Fitting a Minibinder to a Surface Layer Protein

A surface that mixes charged and greasy side chains poses two chemical problems at once. A binder must cover the nonpolar groups, yet any charge it screens from water needs a new partner. The site studied here, on a surface layer protein A domain-containing protein from Lactobacillaceae, was of this kind, with aspartates lying among aliphatic and aromatic residues. All structures and binding outcomes below were computed, and none was measured.

The target sequence: MFKKAILLGTLAVLGTAGGMTLNTQDVVAKAYRSPKTLKGFKYTHTTPKRSRGTWYNWDKDVGASKIIVKKHQVKKYYRFHKHGKWRYEQTLTGKKLYVYRQKQNHKQMFGFYAAYEDDFSFYYTGTRKLKGKKVKYMSLAGLYTYYKSWKYAIK

The starting binder, of 69 residues: EVEKKIEIQLNEDVRLLIHFIKKDGNLFKVIHIIDKNKPPQRKIFQDKERFLDFLEGVLVAFGIIEPRQ

In silico complex, binder last:
């Protein structure tokens, strides 16, 4: 009983998301698209220089993420709390690391993937001011922001 | 930024968290699969039909609903 109500509630939220105007042409024109497949995308095994370093993200609903990016390696870690040990998630190294680049909406986008992955979300980097300081960031699809220090990620 | 949240407990260990995020005139549907024993998974959708298809697949896989066939 509760399970069916939860599904119906999810569908109702999508229907009542009409409080937000869904213009399909505007959505398509301004969105950062993830491609469905690797087909048609050029790749390398080398990360962009701007992506390299250690990056942190904190989401109060999901937890923490750490991504360590080197020239030919990407390591990912996670934890569910603000503090404590990092748990291992994934390492992609050398020929097992696929790096995709694309220019989209005037941003130099890139992504890190294993072979056979079919869901491509892209990052871009930039700088922003946080409490008067210029701070580097790496954004996942404009939705989740990673910083090079944990103190900025938890703000 | 997050416009709406839906949380669904799929079983004792796994919960599904759905964020609806409006950004620059776009409505993103983000599905998080949070398993206390595994790394969280995240899927970002702009397309409503792809989002609903993925969501249905998750709910079927966890026995929440039956397949539509």
């Amino acid at each position: 009983m509760f399970k069916k109500a939860i599904l119906l509630g999810t569908l109702a939220v999508l229907g009542t998301a009409g409080g937000m105007t869904l213009n399909t042409q505007d959505v398509v024109a301004k969105a950062y698209r993830s491609p469905k497949t690797l087909k048609g995308f050029k790749y390398t095994h080398t990360t962009p220089k701007r992506s390299r370093g250690t990056w942190y993200n904190w989401d109060k609903d999901v937890g923490a993420s750490k991504i360590i990016v080197k020239k030919h390696q990407v390591k990912k870690y996670y934890r569910f709390h603000k503090h404590g040990k990092w748990r291992y998630e994934q390492t992609l190294t050398g020929k097992k690391l696929y790096v995709y680049r694309q220019k989209q909406n005037h941003k130099q986008m890139f992504g890190f993937y294993a072979a056979y992955e079919d869901d491509f979300s892209f990052y871009y980097t930039g700088t922003r001011k946080l409490k008067g300081k210029k701070v580097k960031y790496m954004s996942l699809a404009g939705l989740y922001t990673y910083y090079k220090s944990w103190k900025y990620a938890i703000k | 930024e997050v416009e709406k949240k839906i949380e669904i407990q799929l079983n004792e260990d796994v919960r599904l968290l759905i964020h609806f995020i409006k950004k620059d005139g776009n409505l993103f549907k983000v599905i998080h699969i949070i398993d206390k024993n595994k790394p969280p998974q995240r899927k970002i959708f702009q397309d409503k039909e792809r989002f609903l298809d993925f969501l249905e697949g998750v709910l079927v896989a966890f026995g929440i609903i039956e397949p539509r066939q």

The starting design, which served as the first lead, had four strands and a helix. Its second strand lay near target D61, while its third and fourth reached target L140, L143 and Y144. Each trial altered the current lead at several positions together, so no single change could be credited or blamed with certainty. Changes always refer to binder residues.

In trial 1, the R42F, I44L and R50F form of the binder was predicted to grip the target far less tightly. On the fourth strand, R42 had rested against target L140 and Y144, and I44 against L140 and L143. The helix residue R50 had been close to target R33, a like charge. Removing that repulsion might have helped, but the variant could not be placed reliably, leaving the cause of the loss unknown.

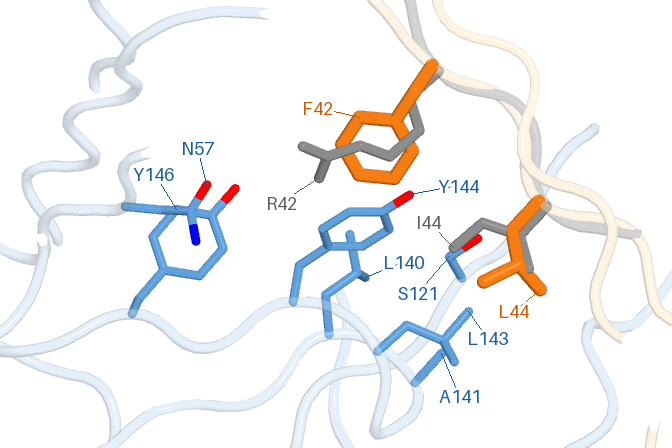
I44L and R42F, overlaid on the earlier pose near target L140, L143 and Y144, with old side chains gray, new ones orange and target residues blue. Dashes in these pictures mark polar contacts in a single prediction; the description keeps to bonds found in a majority of the models.

In trial 2, N37Y with K43F was computed to be favorable for binding. Loop position 37 only grazed target Y78, before and after. On the fourth strand, K43 had made little contact with target D118 and D119, whereas F43 lay against A31, A115 and D118. The binder took up a different pose, plausibly because the ring offered a broader nonpolar surface. Both changes were carried forward.

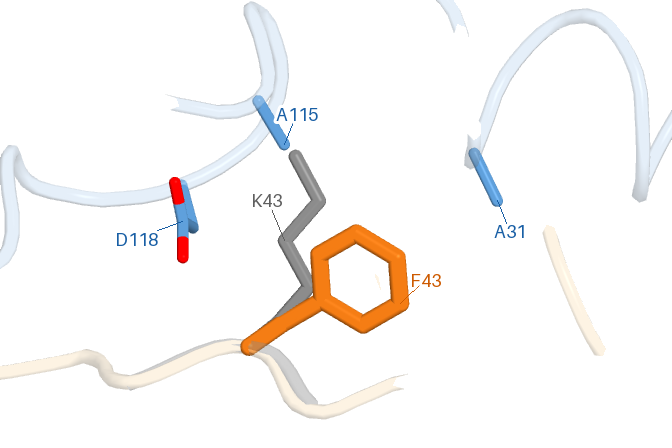
K43F beside target A31, A115 and D118, with the old binder superimposed on the new pose.

With R15W, H32F and F62S in trial 3, recognition of the target was expected to deteriorate sharply. R15, on the second strand, had hydrogen bonded to the backbone of target D61, and tryptophan found no lasting contact. On the third strand, F32 still touched target V62 and Y144 but lacked the polar nitrogen that had let histidine bond to Y144. S62, in the helix, merely brushed target L22. The missing hydrogen bonds were a likely cost.

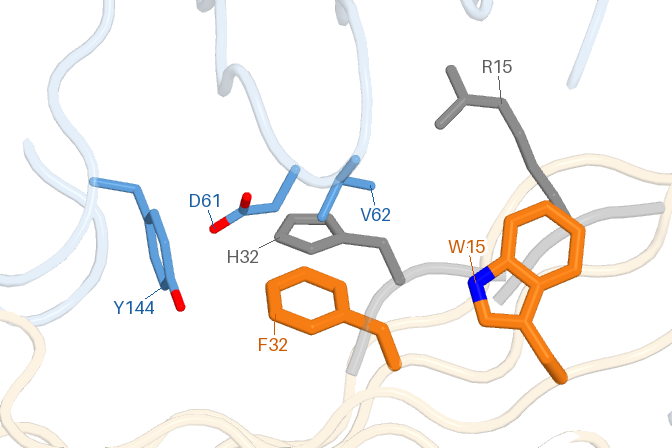
H32F and R15W with target D61, V62 and Y144.

Carrying L17K and L59K in trial 4, the binder was predicted to bind much worse than the current lead. K17 replaced a leucine contact with target D61 by a hydrogen bond to its backbone, but neighboring binder residues R15 and H19 lost their own bonds to D61. Helix position 59 had no stable target contact in either form, so a charge there may have disturbed the binder's own packing.

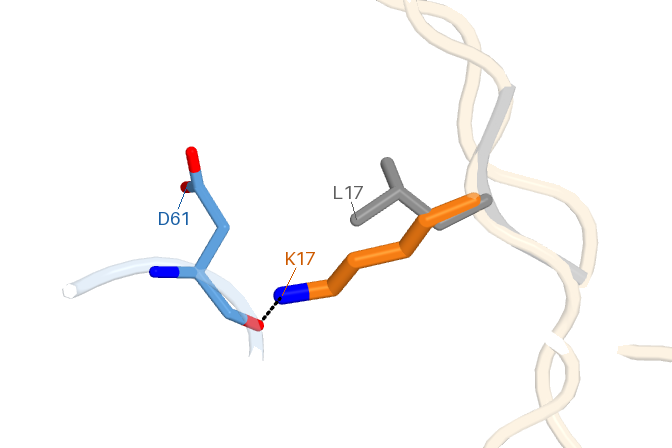
L17K near target D61, with the old binder superimposed on the new pose.

For trial 5, modeling suggested that, upon K38W and R42I, the binder lost much of its affinity. Loop residue K38 had only skimmed target Y32, Y78 and F80. R42 had leaned on target Y144 and hydrogen bonded to Y146, which an isoleucine side chain cannot do. No dependable complex emerged to show whether that loss or the bulky tryptophan mattered more.

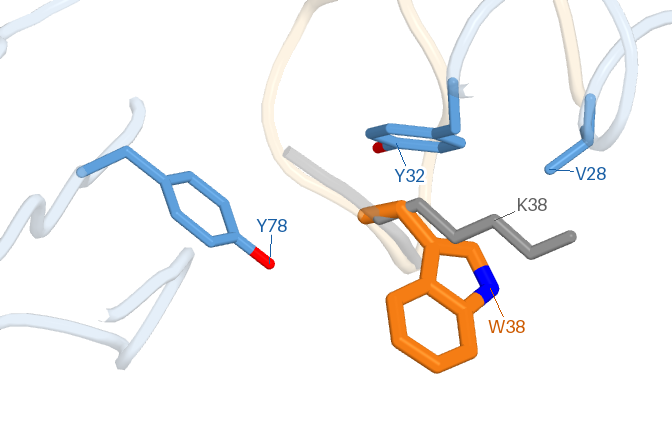
K38W overlaid on the earlier pose near target V28, Y32 and Y78.

In trial 6, the Q41H and R50H form was predicted to hold the target less tightly. Position 41, on the fourth strand, gave up its contact with target A31. Since the rearrangement in trial 2, R50 had formed a salt bridge with target D119 and bonded to the backbone of D118. Histidine, shorter and mostly uncharged, kept neither interaction and only grazed target F2.

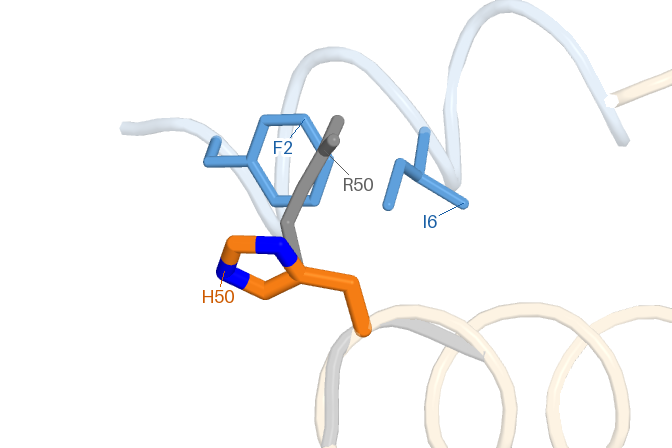
R50H with target F2 and I6, the old binder superimposed on the new pose.

In trial 7, the computed effect of H19R with Q41L was favorable. H19, on the second strand, had hydrogen bonded to target D61. Arginine formed salt bridges with both D59 and D61 and a hydrogen bond to Y144, as its long reach and spread-out positive charge allow. Meanwhile, position 41 exchanged a glutamine on target A31 for a leucine on V28, a natural nonpolar pairing. This variant became the current lead.

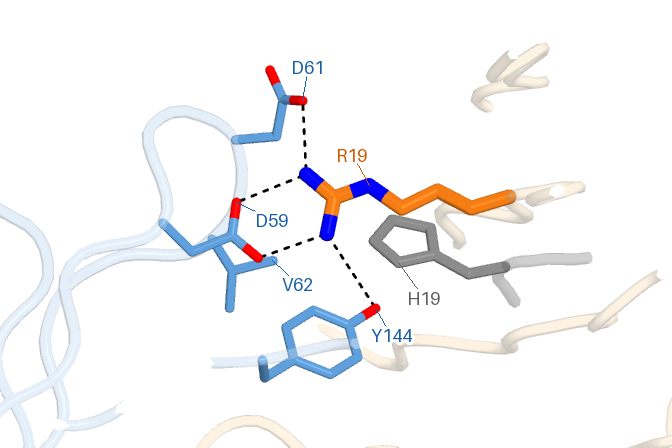
H19R among target D59, D61, V62 and Y144.

Once R19E, Y37N and F43K were made in trial 8, predicted recognition deteriorated greatly. E19 kept the hydrogen bond to target Y144 but set a negative charge beside D59 and D61. The other changes restored starting residues, giving up a bond from the backbone of Y37 to target R87 and the contact of F43 with V28. Charge repulsion and lost packing probably both contributed.

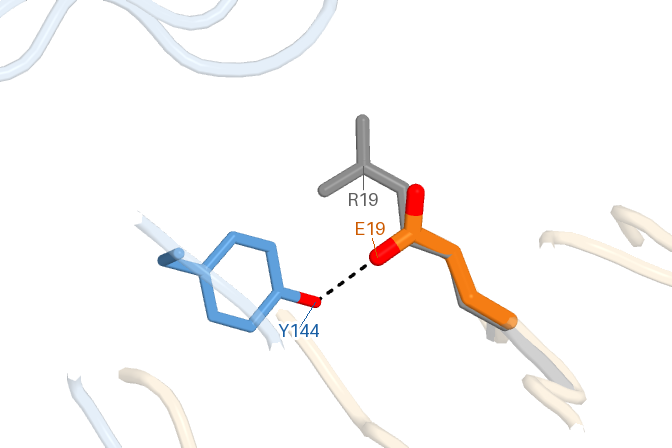
R19E near target Y144, with the old binder superimposed on the new pose.

Carrying L17I, K23R and F28W in trial 9, the binder was expected to bind worse than the current lead. I17 gained contact with target D61. On the second strand, R23 preserved lysine's bond to the backbone of target G142 but not its packing against G142 and L143. On the third, W28 stayed on target L143 while exchanging F120 for A141. Binder I44 also lost touch with F120, suggesting that larger side chains fitted this corner less well.

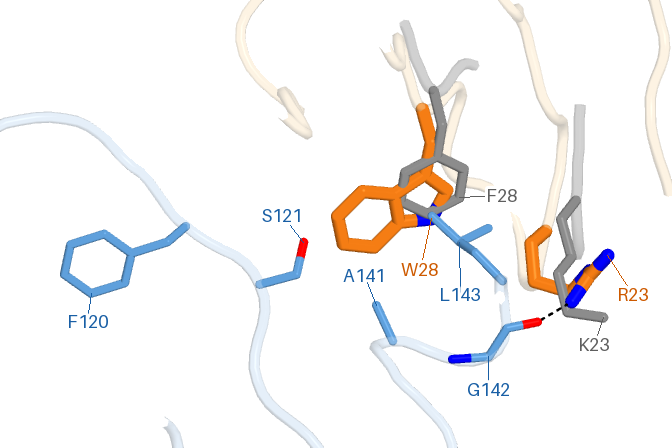
F28W and K23R with target F120, A141, G142 and L143.

In trial 10, modeling indicated that R42Q, R50Q and A61L cost the binder affinity. Q42 remained against target Y144 but lost L140 and the bond to Y146, and neutral Q50 abandoned the salt bridge with D119. In the helix, L61 reached target L11, L22, D26 and V27, where alanine had hardly made contact. The added packing apparently failed to make up for the arginines.

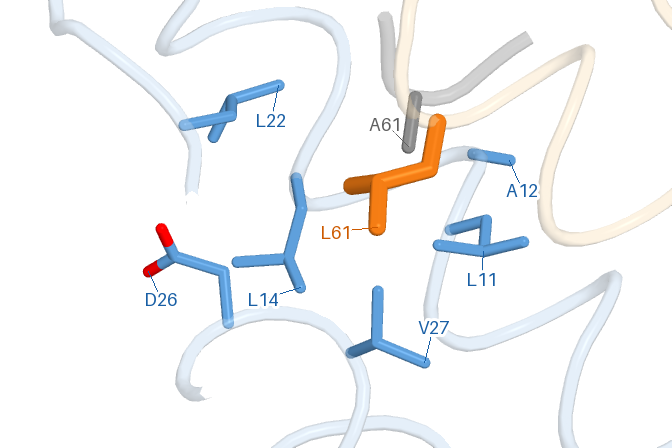
A61L among target L11, L22, D26 and V27.

In trial 11, the L41I and I44M form had a weaker predicted grip. I41 kept target V28 and added T24. I44 had nestled among target F120, L140, L143 and Y144, its backbone hydrogen bonded to D118, D119 and F120. Methionine retained only the leucine contacts. Isoleucine branches next to the backbone and favors strand geometry, which may have helped it hold that arrangement.

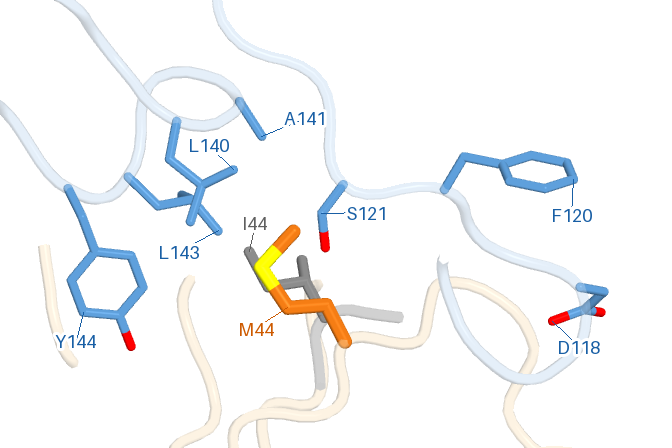
I44M with target D118, F120, L140, L143 and Y144.

In trial 12, H32L with I44H was computed to be strongly unfavorable. Leucine could not supply the hydrogen bond from H32 to target Y144, and histidine put a polar ring where I44 had met target F120, L140 and L143. Either mismatch could have been responsible, since the model found no trustworthy binding arrangement.

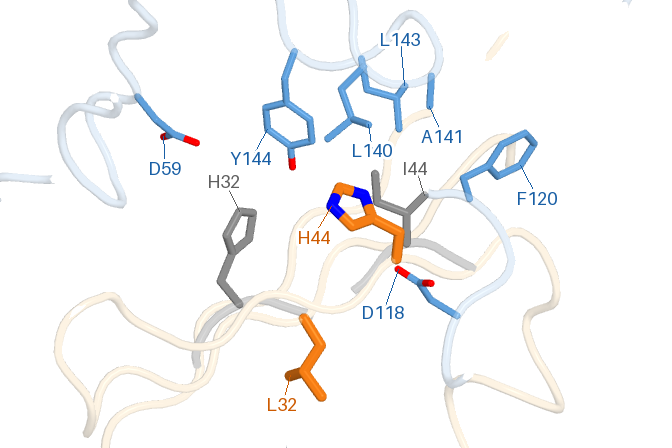
I44H and H32L overlaid on the earlier pose near target D59, F120, L140, L143 and Y144.

With R19Y and I44L in trial 13, recognition was expected to deteriorate severely. Tyrosine removed the charge that had paired with target D59 and D61. Leucine was as nonpolar as I44 but differently branched, and perhaps less suited to the space by target L140 and L143. The placement of this variant was too uncertain to test either idea.

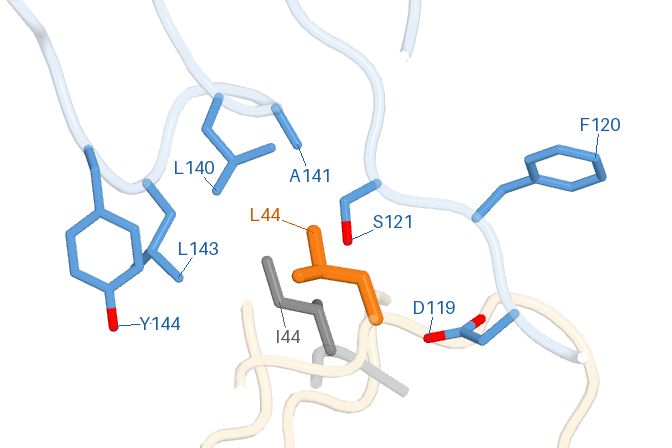
I44L with target F120, L140, L143 and Y144.

Carrying K5R and R19Q in trial 14, the binder was predicted to bind worse than the current lead. On the first strand, R5 behaved much like lysine, forming a salt bridge with target D61 while lying near the like-charged K60. Q19 kept the hydrogen bond to target Y144 but lost the salt bridges to D59 and D61. This pointed to positive charge as the valuable feature at position 19.

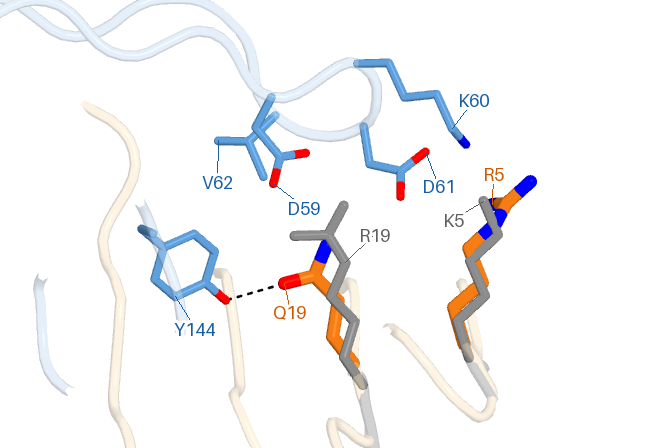
R19Q and K5R with target D59, K60, D61 and Y144.

For trial 15, modeling suggested a large loss of affinity upon R19Y, K36R and R42T. Y19 touched and hydrogen bonded to target D61, but could not replace arginine's salt bridges. Loop position 36 stayed at the fringe of target F80 and R87. The short T42 lost hold of target L140, Y144 and Y146, consistent with a need for arginine's reach.

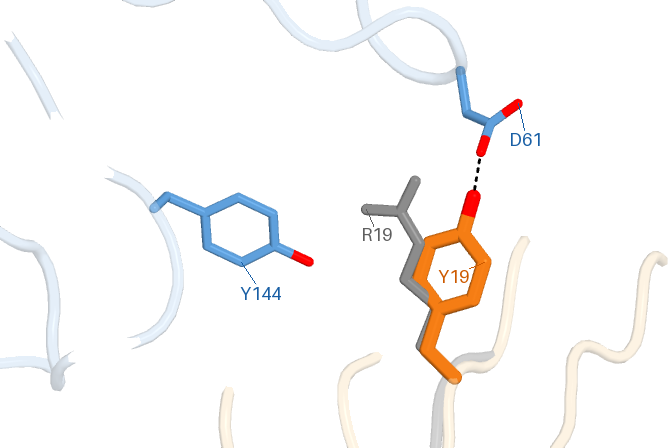
R19Y near target D61 and Y144, with the old binder superimposed on the new pose.

In trial 16, the Q46R and F62I form was predicted to grip the target about as tightly as the current lead. Loop position 46 bonded to target D119 through its backbone and lay against F120 with either side chain, which may explain its tolerance. I62 settled against target L22, which phenylalanine had only brushed, without evident benefit. Neither change was kept.

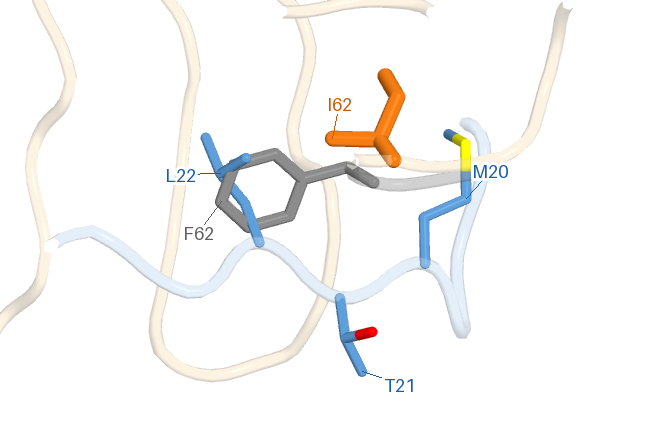
F62I beside target M20, T21 and L22, with the old binder superimposed on the new pose.

In trial 17, the computed effect of K38L with F43R was highly unfavorable. K38 had lain loosely near target N23, T24, Q25, Y78 and F80, while F43 had covered V28. No credible complex was obtained, but the result echoed trial 8, in which a positive side chain had also replaced the ring at this nonpolar contact.

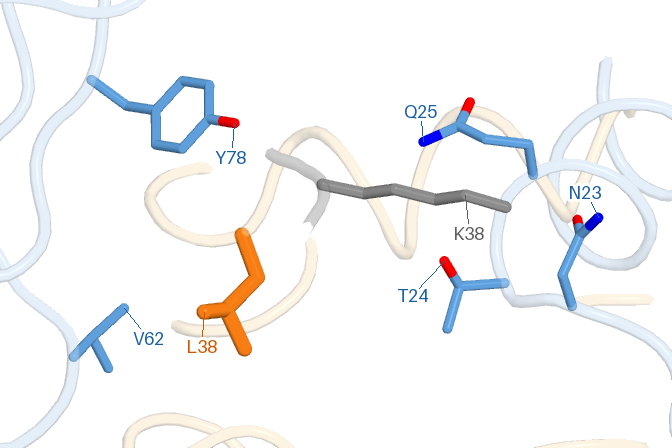
K38L overlaid on the earlier pose near target N23, T24, Q25 and Y78.

When K5F and F28D were made in trial 18, predicted recognition fell steeply. Phenylalanine could not continue the salt bridge from K5 to target D61. Aspartate brought a charge to the position that had covered target F120 and L143, where shedding water would presumably be costly. These remained inferences, as the variant's position on the target was unresolved.

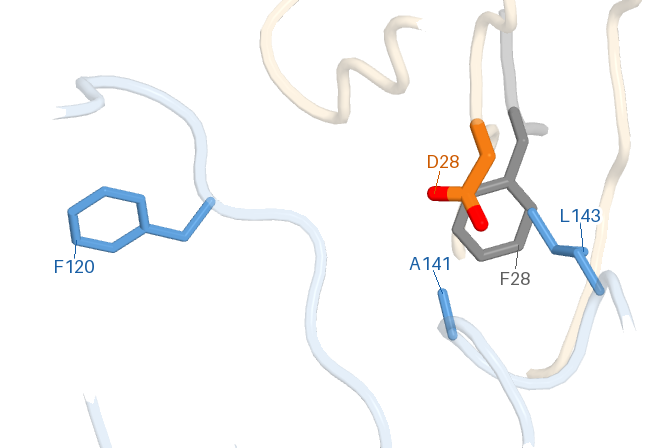
F28D with target F120, A141 and L143.

Carrying K38G, F54R and A61N in trial 19, the binder was predicted to bind better than the current lead. In the helix, R54 lay against target A31, whereas phenylalanine had touched E117. N61 hydrogen bonded with target N23 and rested against N23 and V27, adding polar links that neither alanine nor leucine had made. G38 had little contact itself, but may have given the loop room to settle, since nearby binder D35 now touched target M20 and bonded to T21. All three changes were kept.

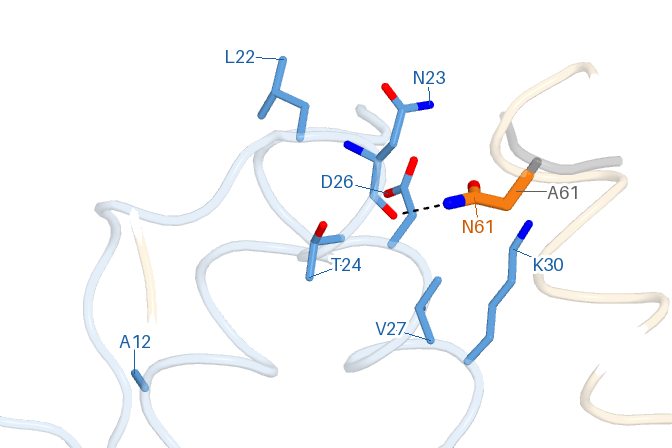
A61N among target L22, N23, T24, D26 and V27.

This variant was the best overall, with a confidently modeled interface and far better predicted binding than the start. It combined H19R, N37Y, K38G, Q41L, K43F, F54R and A61N.

The final sequence: EVEKKIEIQLNEDVRLLIRFIKKDGNLFKVIHIIDKYGPPLRFIFQDKERFLDRLEGVLVNFGIIEPRQ

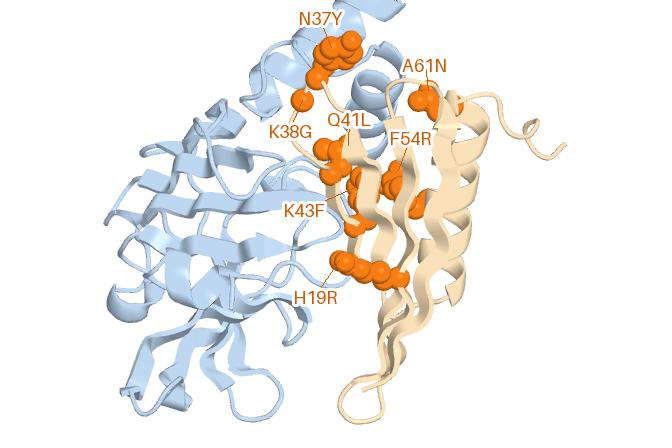
The whole final complex, with the target pale blue, the binder pale orange and side chains that differ from the start as orange spheres.

Taken together, the predictions favored positive charge facing the target's aspartates: binder R19 at D59 and D61, K5 at D61, and R50 at D119. They also favored hydrogen bonding side chains, with binder R15 at the backbone of target D61, H32 at Y144, R42 at Y146, and N61 at N23. Nonpolar surfaces were best matched by binder F28 and I44 at target L143, and by L41 and F43 along the target helix bearing V27, V28 and A31. Glycine at loop position 38 appeared in the best design, whereas leucine and tryptophan appeared only in poor ones.

Although no change was tested alone, the predictions argued against a neutral or acidic residue at binder position 19, charge at 28 or 43, purely nonpolar residues at 32, and loss of the arginines at 42 and 50. Every variant that replaced I44 fared worse, even with leucine or methionine, suggesting that this target asks for the proper shape as well as a nonpolar side chain.